Interviewer: The target is the phenylacetate-CoA oxygenase subunit PaaI from Phycisphaerae.

Target sequence: MTELEKQFQSPMVNLLLSIADDKLFLGHRNSDWTGIAPILEADIAFSSLAQDDIAHASAIYQLIHTLTGEDPDQIAFGRTENEYRCADIVTKNDEFNWAFAIARQFYCNTFDFVRLQRLSASSWVPLSSLAKRLCAEQAIHVDHVHSWIKHLGKGNEDSNARIQNALDTFAPYAAMLFEKPVGIDILHEAEILTDHSAFFVSWKNSIEPTIDTAGLTLNIQQDELQGGRSGKHDEDFTQSLCELQEVFSTDPLAAW

Starting minibinder sequence: MTEQERRIARARRFLAEKGADVPKELLQSLFDAPEIVIVTVKGKDKNYRLYAIGNNIVILPVR

Predicted starting complex, target first:
């Protein structure tokens, strides 16, 4: 472990957890659609997205292991609620329908792509190398969900109203994506993170053309936020975590 | 027994309690590639989705 990694371990781990925990719970959420999405194309695409999110989370937990020595399984499944750093939107309960699934993915998948692009500029090579690879894998999923937004928005009046309602419902939680991971300013001050552009603006600029083309409106305000990035979670998170931990937390095999 | 082998045995027992008899080889294959697998409980029209992270297997009902 390098001197840089020793000095900045805590904020590095918090940043990595914010990415990996988002992807773990999104992968979990998107796997709900395997075998039951509305058409075969959507089933294949969402299964591929879930598989990539799960693989990305695993790779990031492995990077955390190189910093802390902690077992990646314990990192993924063995933490208490307040130690998880995912944003509220990734676990938020909704109506189980396609418009809500697409709205969540539109906000989250685009956020993750923009985040990974920004992290690709990091002077910390393990992070920048990982971010470049994950960003490249994310690009096709971003294109897919943007296409679905356009399709649903340009559909009949009912289709447009349903996707608009889903976007509006998730809008407060999409804003919460931008809650800063604990200690991230330390990484910027040390020039470990070197992209100084406004993150929210970059993300908004990435989604606005699609929203406009789809005949929809974007109703998001960036407010002062405190939630999942600081370990403050709600009952929806608790339920999702319990589902993920069910097999992990069952009786160990040692006595058998 | 390796941690992965222990997790496979645990997952297989969990599925058996739900009425799903899943071959060990199918569960082993989850660790070879990142994929989500659907398994069916015989005669009950109930499905589970399975995937691996690290040495752990996640098992969830299909909604």
């Amino acid at each position: 472990m390098t001197e840089l990694e020793k000095q900045f371990q805590s904020p590095m781990v918090n940043l990595l957890l914010s990415i990996a925990d988002d992807k773990l719970f999104l992968g979990h959420r998107n796997s709900d659609w395997t075998g039951i999405a509305p058409i075969l194309e959507a089933d294949i695409a969402f299964s591929s997205l879930a598989q990539d999110d799960i693989a990305h989370a695993s790779a990031i937990y492995q990077l955390i292991h190189t910093l802390t020595g902690e077992d990646p399984d314990q990192i993924a499944f063995g933490r208490t609620e307040n130690e998880y750093r995912c944003a509220d939107i990734v676990t938020k309960n909704d109506e189980f329908n396609w418009a809500f699934a697409i709205a969540r993915q539109f906000y989250c998948n685009t956020f993750d792509f923009v985040r990974l692009q920004r992290l690709s500029a990091s002077s910390w090579v393990p992070l920048s190398s990982l971010a470049k690879r994950l960003c490249a894998e994310q690009a096709i999923h971003v294109d897919h969900v943007h296409s679905w937004i356009k399709h649903l928005g340009k559909g009949n009046e009912d289709s447009n109203a349903r996707i608009q309602n889903a976007l509006d419902t998730f809008a407060p939680y999409a804003a919460m994506l931008f809650e800063k991971p604990v200690g991230i300013d330390i990484l910027h001050e040390a020039e470990i993170l070197t992209d100084h552009s406004a993150f929210f603006v970059s993300w908004k600029n990435s989604i606005e053309p699609t929203i406009d083309t789809a005949g929809l409106t974007l109703n998001i305000q960036q407010d002062e936020l405190q939630g999942g990035r600081s370990g403050k979670h709600d009952e929806d998170f608790t339920q999702s975590l319990c589902e993920l931990q069910e097999v992990f937390s069952t009786d160990p095999l040692a006595a058998w | 027994m390796t941690e992965q082998e222990r997790r496979i045995a645990r997952a297989r027992r969990f599925l058996a309690e739900k009425g799903a008899d899943v071959p060990k080889e199918l569960l082993q294959s989850l660790f070879d590639a990142p994929e989500i697998v659907i398994v069916t409980v015989k005669g009950k029209d109930k499905n589970y989705r399975l995937y691996a992270i690290g040495n752990n297997i996640v098992i969830l009902p299909v909604r």

All structures and outcomes here are computed predictions, not measurements. How does the first mutant, F14I in the binder's first helix, fare?

Designer: It is predicted to strengthen binding greatly, and becomes the best design so far. With phenylalanine, the binder has no reliable placement, so there are no earlier contacts to compare. Isoleucine rests against target E246 and V247, suggesting that a branched aliphatic side chain fits this helical surface better than a broad ring.

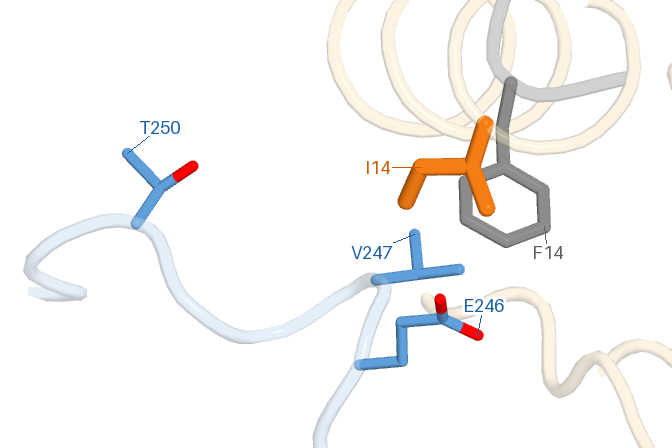
F14I beside target E246, V247 and T250, with the old side chain gray, the new one orange and target residues blue. Dashes in these pictures mark polar contacts in a single prediction; only those that persist from model to model count as bonds in the text.

Interviewer: What about R10V, a turn earlier in that helix?

Designer: The change is computed to be favorable and is kept. Arginine lies against target V247 and hydrogen bonds to its backbone. Valine gives up that bond but touches target V247, T250 and P252, a patch that seems to prefer compact, nonpolar packing.

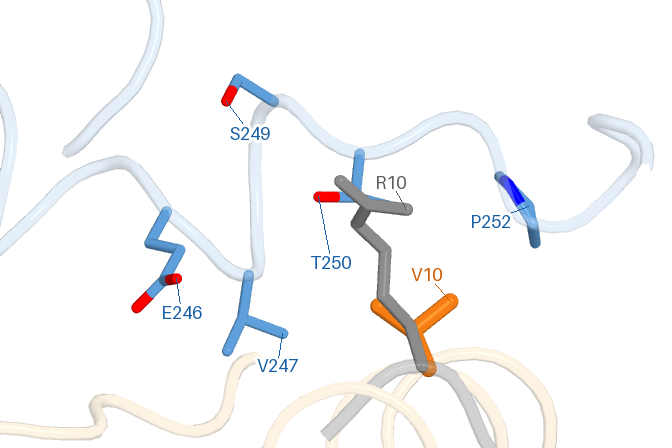
R10V with target V247, T250 and P252.

Interviewer: And N55R, in a binder loop?

Designer: Predicted binding is about the same, so N55 stays. Both residues hydrogen bond through their backbone to target D73, and arginine adds salt bridges to target D71 and D73. Contacts elsewhere are both gained and lost, and the new charge pairs bring no net benefit.

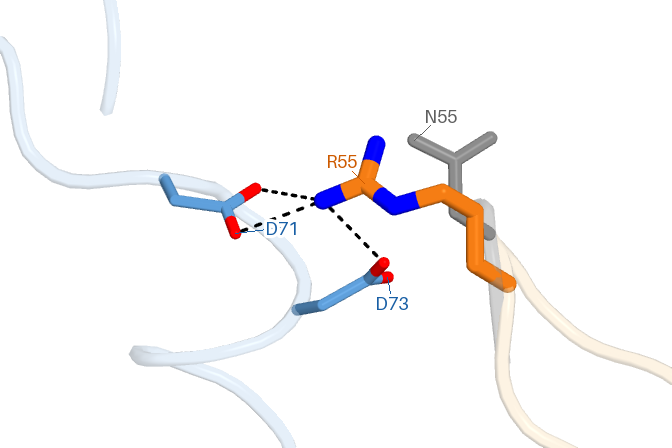
N55R near target D71 and D73.

Interviewer: What does N56A do in the binder's third strand?

Designer: It is expected to reduce affinity and is dropped. Asparagine sits against target F77 and F248, whereas alanine reaches only F77. A methyl group is probably too short to span both rings.

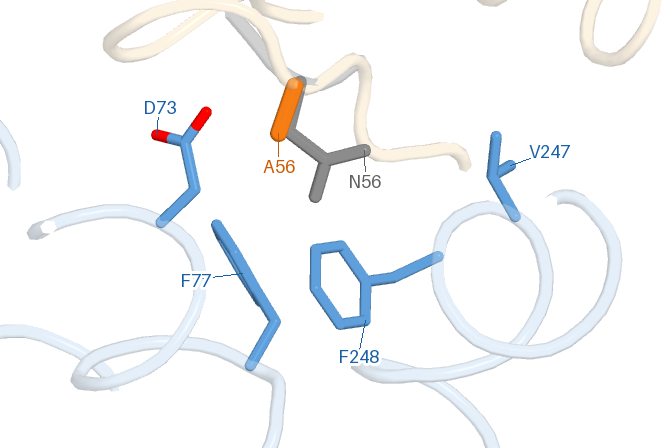
N56A alongside target F77 and F248.

Interviewer: How does N56E compare with the best design so far?

Designer: It is computed to be roughly neutral, and asparagine remains. Glutamate preserves the contacts with target F77 and F248, adds V247 and makes a modelled hydrogen bond to the F248 backbone. That fits the idea that reaching both rings is useful.

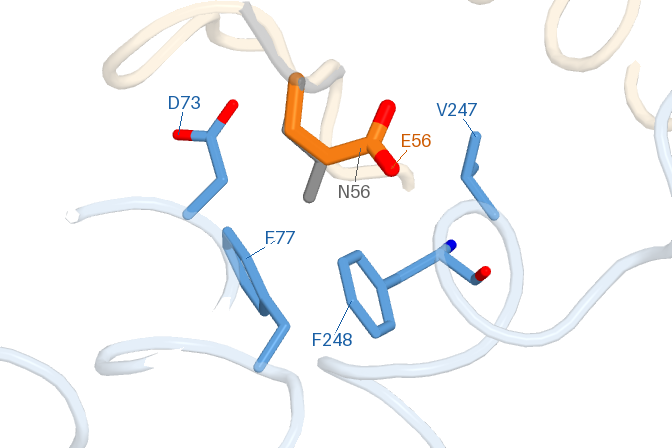
N56E with target F77, V247 and F248.

Interviewer: Back in the first helix, what happens with V10F?

Designer: This mutant is predicted to destabilize the complex severely, so valine stays. Phenylalanine still meets target T250 and P252 but loses V247. Hydrophobicity alone appears insufficient, and the ring may be too bulky to settle where valine does.

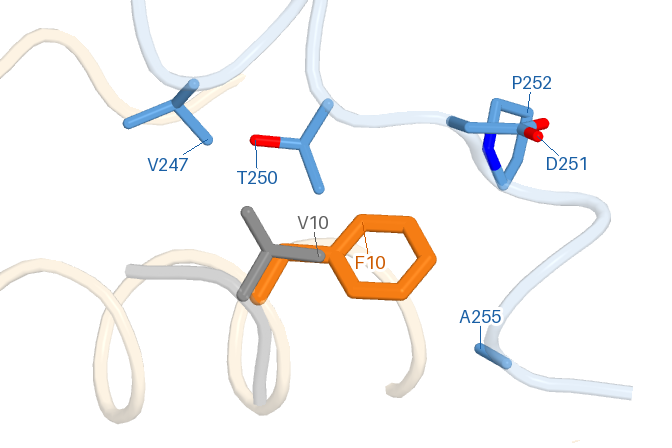
V10F beside target V247, T250 and P252.

Interviewer: And V58L, in the third strand?

Designer: It is predicted to weaken binding and is set aside. Either side chain touches target F77 and L244, but with leucine, binder I38 loses its packing on target A50 and Q51 and its backbone hydrogen bond to Q51. The extra bulk may shift how the binder sits.

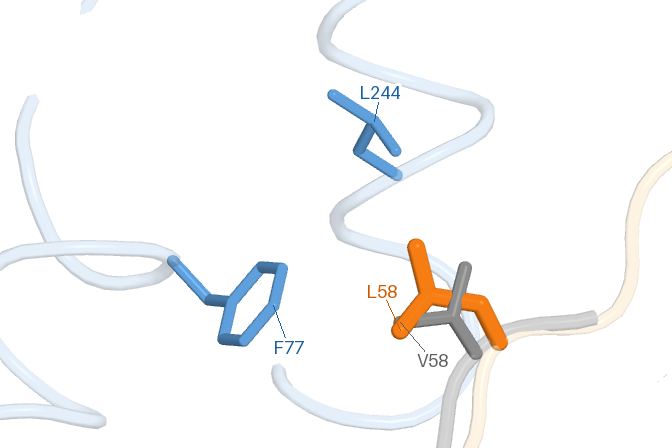
V58L with target F77 and L244.

Interviewer: What comes of V10I?

Designer: Expected affinity is essentially unchanged, and valine is retained. Isoleucine covers the same target residues, V247, T250 and P252. Both side chains branch at the beta carbon, a shape that seems to suit this patch better than arginine or phenylalanine.

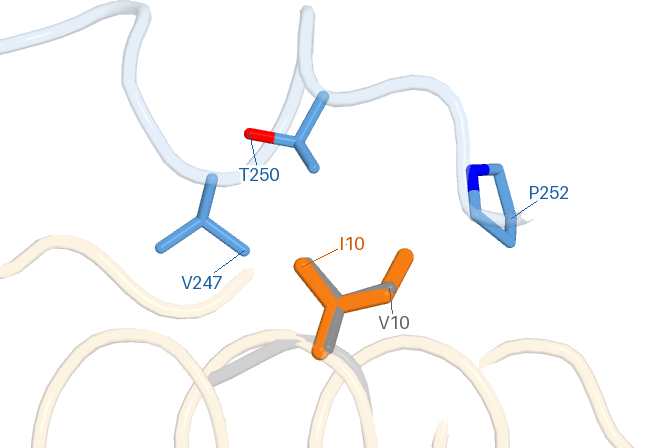
V10I near target V247, T250 and P252.

Interviewer: How about R13E+L60I, in the first helix and third strand?

Designer: Together they leave predicted binding about level, and neither is carried forward. Binder R13 only grazes target D251, P252 and W256, while glutamate makes no lasting contact. At binder position 60, isoleucine keeps leucine's contact with target H28 but loses L244. These contacts may matter little, though opposing effects could also cancel.

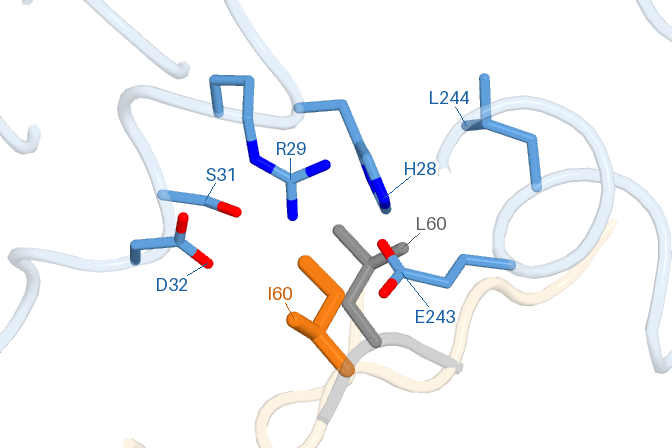
L60I with target H28 and L244.

Interviewer: And the neighboring helix changes R13K+I14V?

Designer: The pair is computed to be unfavorable and is discarded. Lysine loses arginine's faint contacts, and valine retains target E246 but no longer reaches V247. Binder V58 and L60 also come away from target L244. Shortening position 14 is a plausible cause, but this mutant does not separate the two changes.

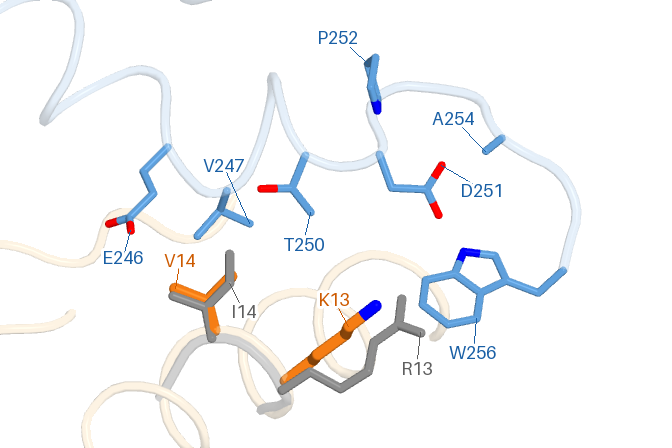
R13K+I14V near target E246, V247, D251, P252 and W256.

Interviewer: What is the outcome for N56D?

Designer: It is expected to reduce affinity sharply, so N56 stays. Aspartate touches target F77 and F248 just as asparagine does, and the contacts do not explain so large a loss. Perhaps a charge on a short side chain is costly to bury against these rings, while the longer glutamate can place its charge more comfortably.

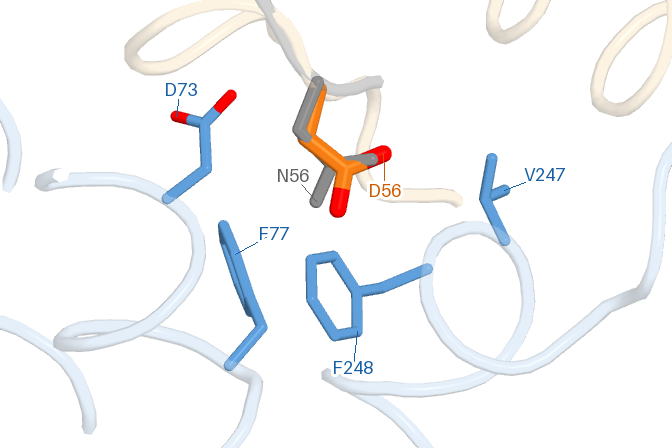
N56D beside target D73, F77 and F248.

Interviewer: And A11M, in the first helix?

Designer: This change is computed to be strongly unfavorable and is not kept. Methionine contacts target V247 as alanine does, but binder V10 loses V247, and binder L60 and P61 lose target L244 and E243, respectively. The longer side chain may prop the two surfaces apart.

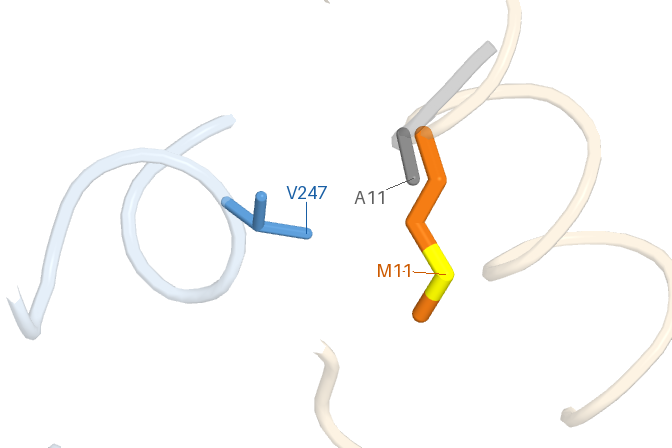
A11M next to target V247.

Interviewer: What do the two loop changes I36H+G54T do?

Designer: They are predicted to stabilize the complex, and both enter the best design so far. At binder position 36, histidine keeps isoleucine's packing on target I54 and A55, while packing on Q51 gives way to a backbone hydrogen bond. Binder G54 only brushes target D73, whereas threonine hydrogen bonds to it and rests on both P72 and D73.

Elsewhere, binder R7 gains a salt bridge to target D73 and binder Y51 a hydrogen bond to target H28, although binder E3 brings a like charge near D73 and some I38 and L60 contacts disappear. The added polar interactions may explain the gain, but neither change can be credited alone.

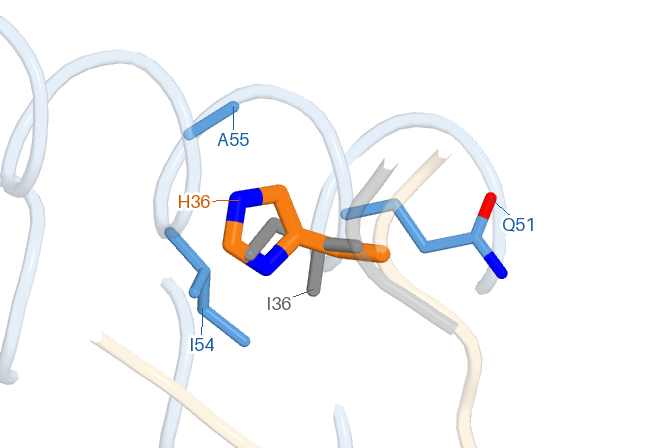
I36H with target Q51, I54 and A55.

Interviewer: How does I57M in the third strand fare?

Designer: It is predicted to weaken binding, so isoleucine remains. Both residues hardly reach target V247, yet with methionine, binder A11 loses that residue, and binder H36 and N56 lose hydrogen bonds to target Q51 and L244, respectively. The effect may be indirect, through the binder's own packing.

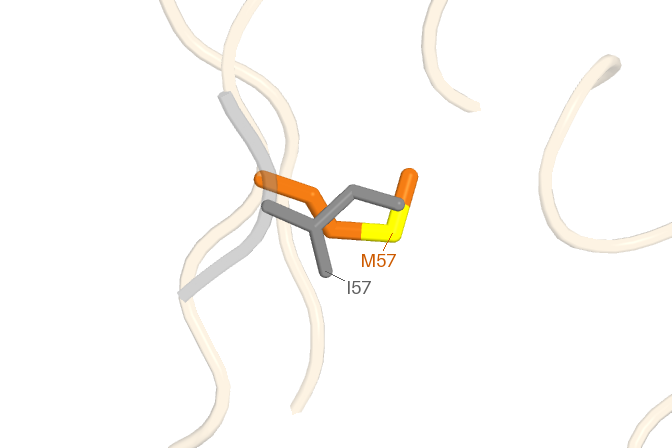
I57M, with no target residue close enough to be drawn.

Interviewer: And R63M, at the binder's C terminus?

Designer: That is expected to reduce affinity and is rejected. Arginine forms a salt bridge with target D32 and leans on F96, despite the nearby positive charge of target R29. Methionine holds no steady contact, suggesting that the charge pair helps secure this end of the binder.

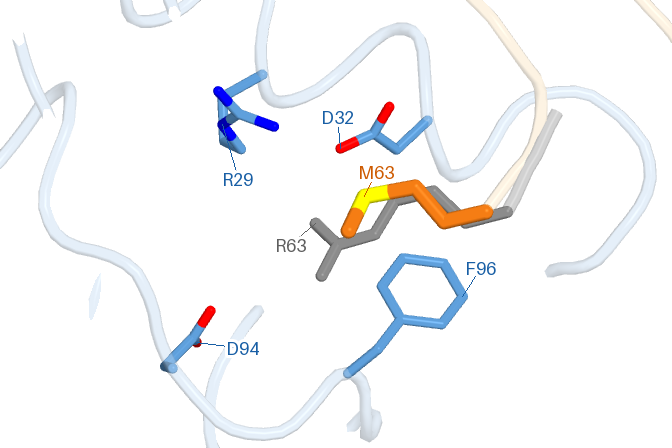
R63M near target R29, D32 and F96.

Interviewer: What about L60S, in the third strand?

Designer: It is expected to enhance affinity and is carried forward. Leucine at this stage presses against target H28 and S31, while serine only skims those residues and E243. Binder N56 also gains a backbone hydrogen bond to target D73. A small polar residue may sit more easily by this polar patch, though the contacts alone do not establish why.

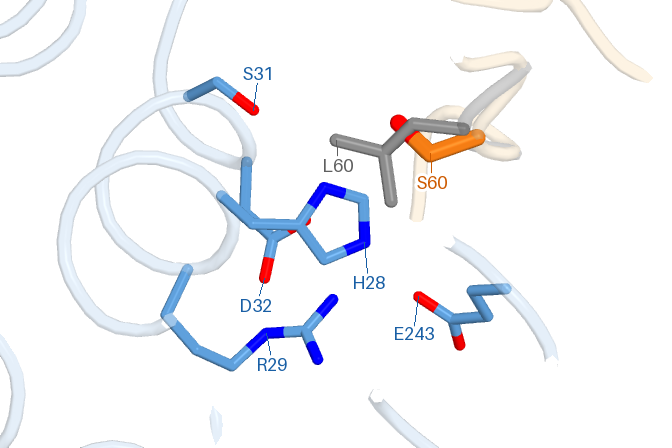
L60S with target H28, S31 and E243.

Interviewer: What does R13F do in the first helix?

Designer: It makes little difference to predicted binding, and R13 stays. Arginine now lies against target W256, and phenylalanine touches A255 instead. Trading one contact on this target loop for another appears to offer nothing extra.

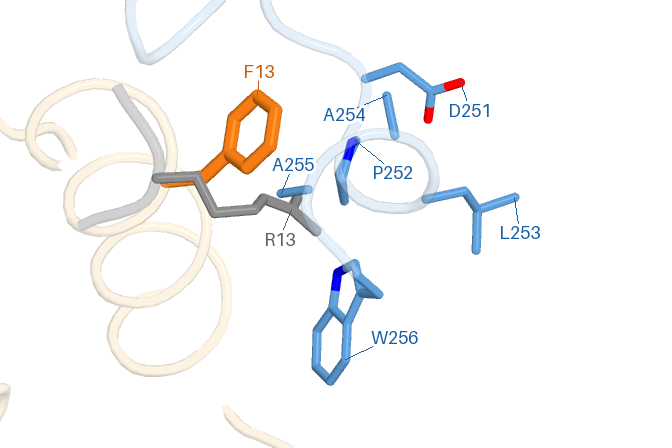
R13F beside target A255 and W256.

Interviewer: And E17K+T54L, in the first helix and a loop?

Designer: The combination is computed to be about neutral and is not adopted. Lysine reaches target W256, where glutamate has no stable contact. Leucine extends threonine's packing on target P72 and D73 to S58, Y61 and Q62, but gives up the hydrogen bond to D73. Binder R7 also loses its salt bridge there, while binder N55 gains a hydrogen bond. These gains and losses may balance.

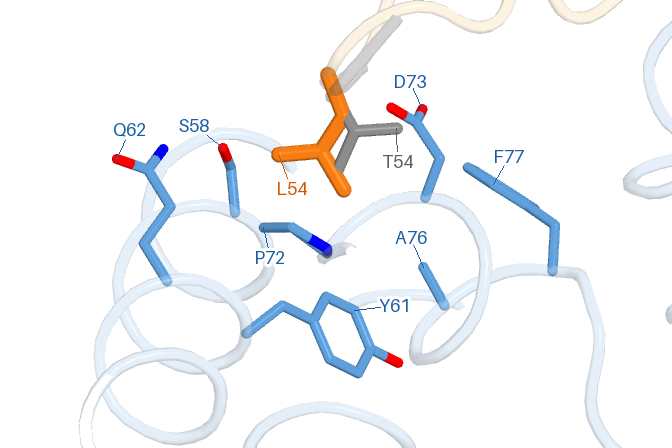
T54L with target S58, Y61, Q62, P72 and D73.

Interviewer: Which design is best overall?

Designer: The one carrying R10V+F14I+I36H+G54T+L60S. It is predicted to bind far more strongly than the start, with a confidently modelled interface.

Its sequence is: MTEQERRIAVARRILAEKGADVPKELLQSLFDAPEHVIVTVKGKDKNYRLYAITNNIVISPVR

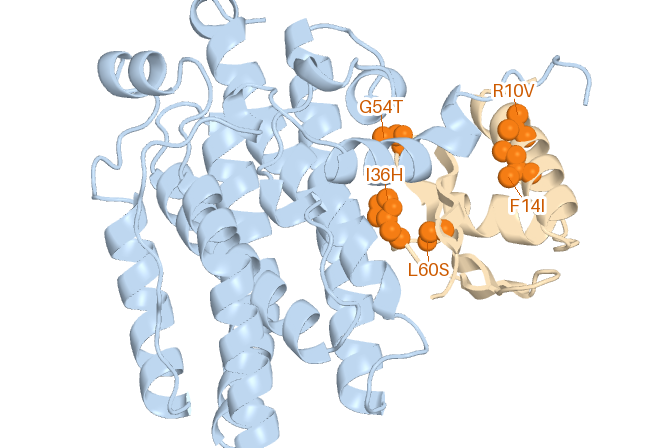
The whole final complex, with the target pale blue, the binder pale orange and side chains that differ from the start as orange spheres.

Interviewer: What does this target want from a binder?

Designer: The predictions favor closely fitted aliphatic packing around target V247: valine or isoleucine at binder position 10, alanine at 11 and isoleucine at 14. They disfavor phenylalanine at 10 or 14 and methionine at 11.

Against target F77, L244 and F248, they favor asparagine at binder position 56 and valine over leucine at 58. Glutamate is tolerated at 56, but alanine and especially aspartate are best avoided. Binder position 57 does better with isoleucine than methionine, despite scarcely meeting the target.

Around this packing, the favored design pairs binder R7 with target D73 and binder R63 with target D32, while binder R49 and Y51 supply hydrogen bonds whose value no mutant tests directly. The predictions also favor binder H36 and T54 as a pair, and a small serine at 60. Extra salt bridges from binder position 55 or a ring at 13 bring no predicted advantage.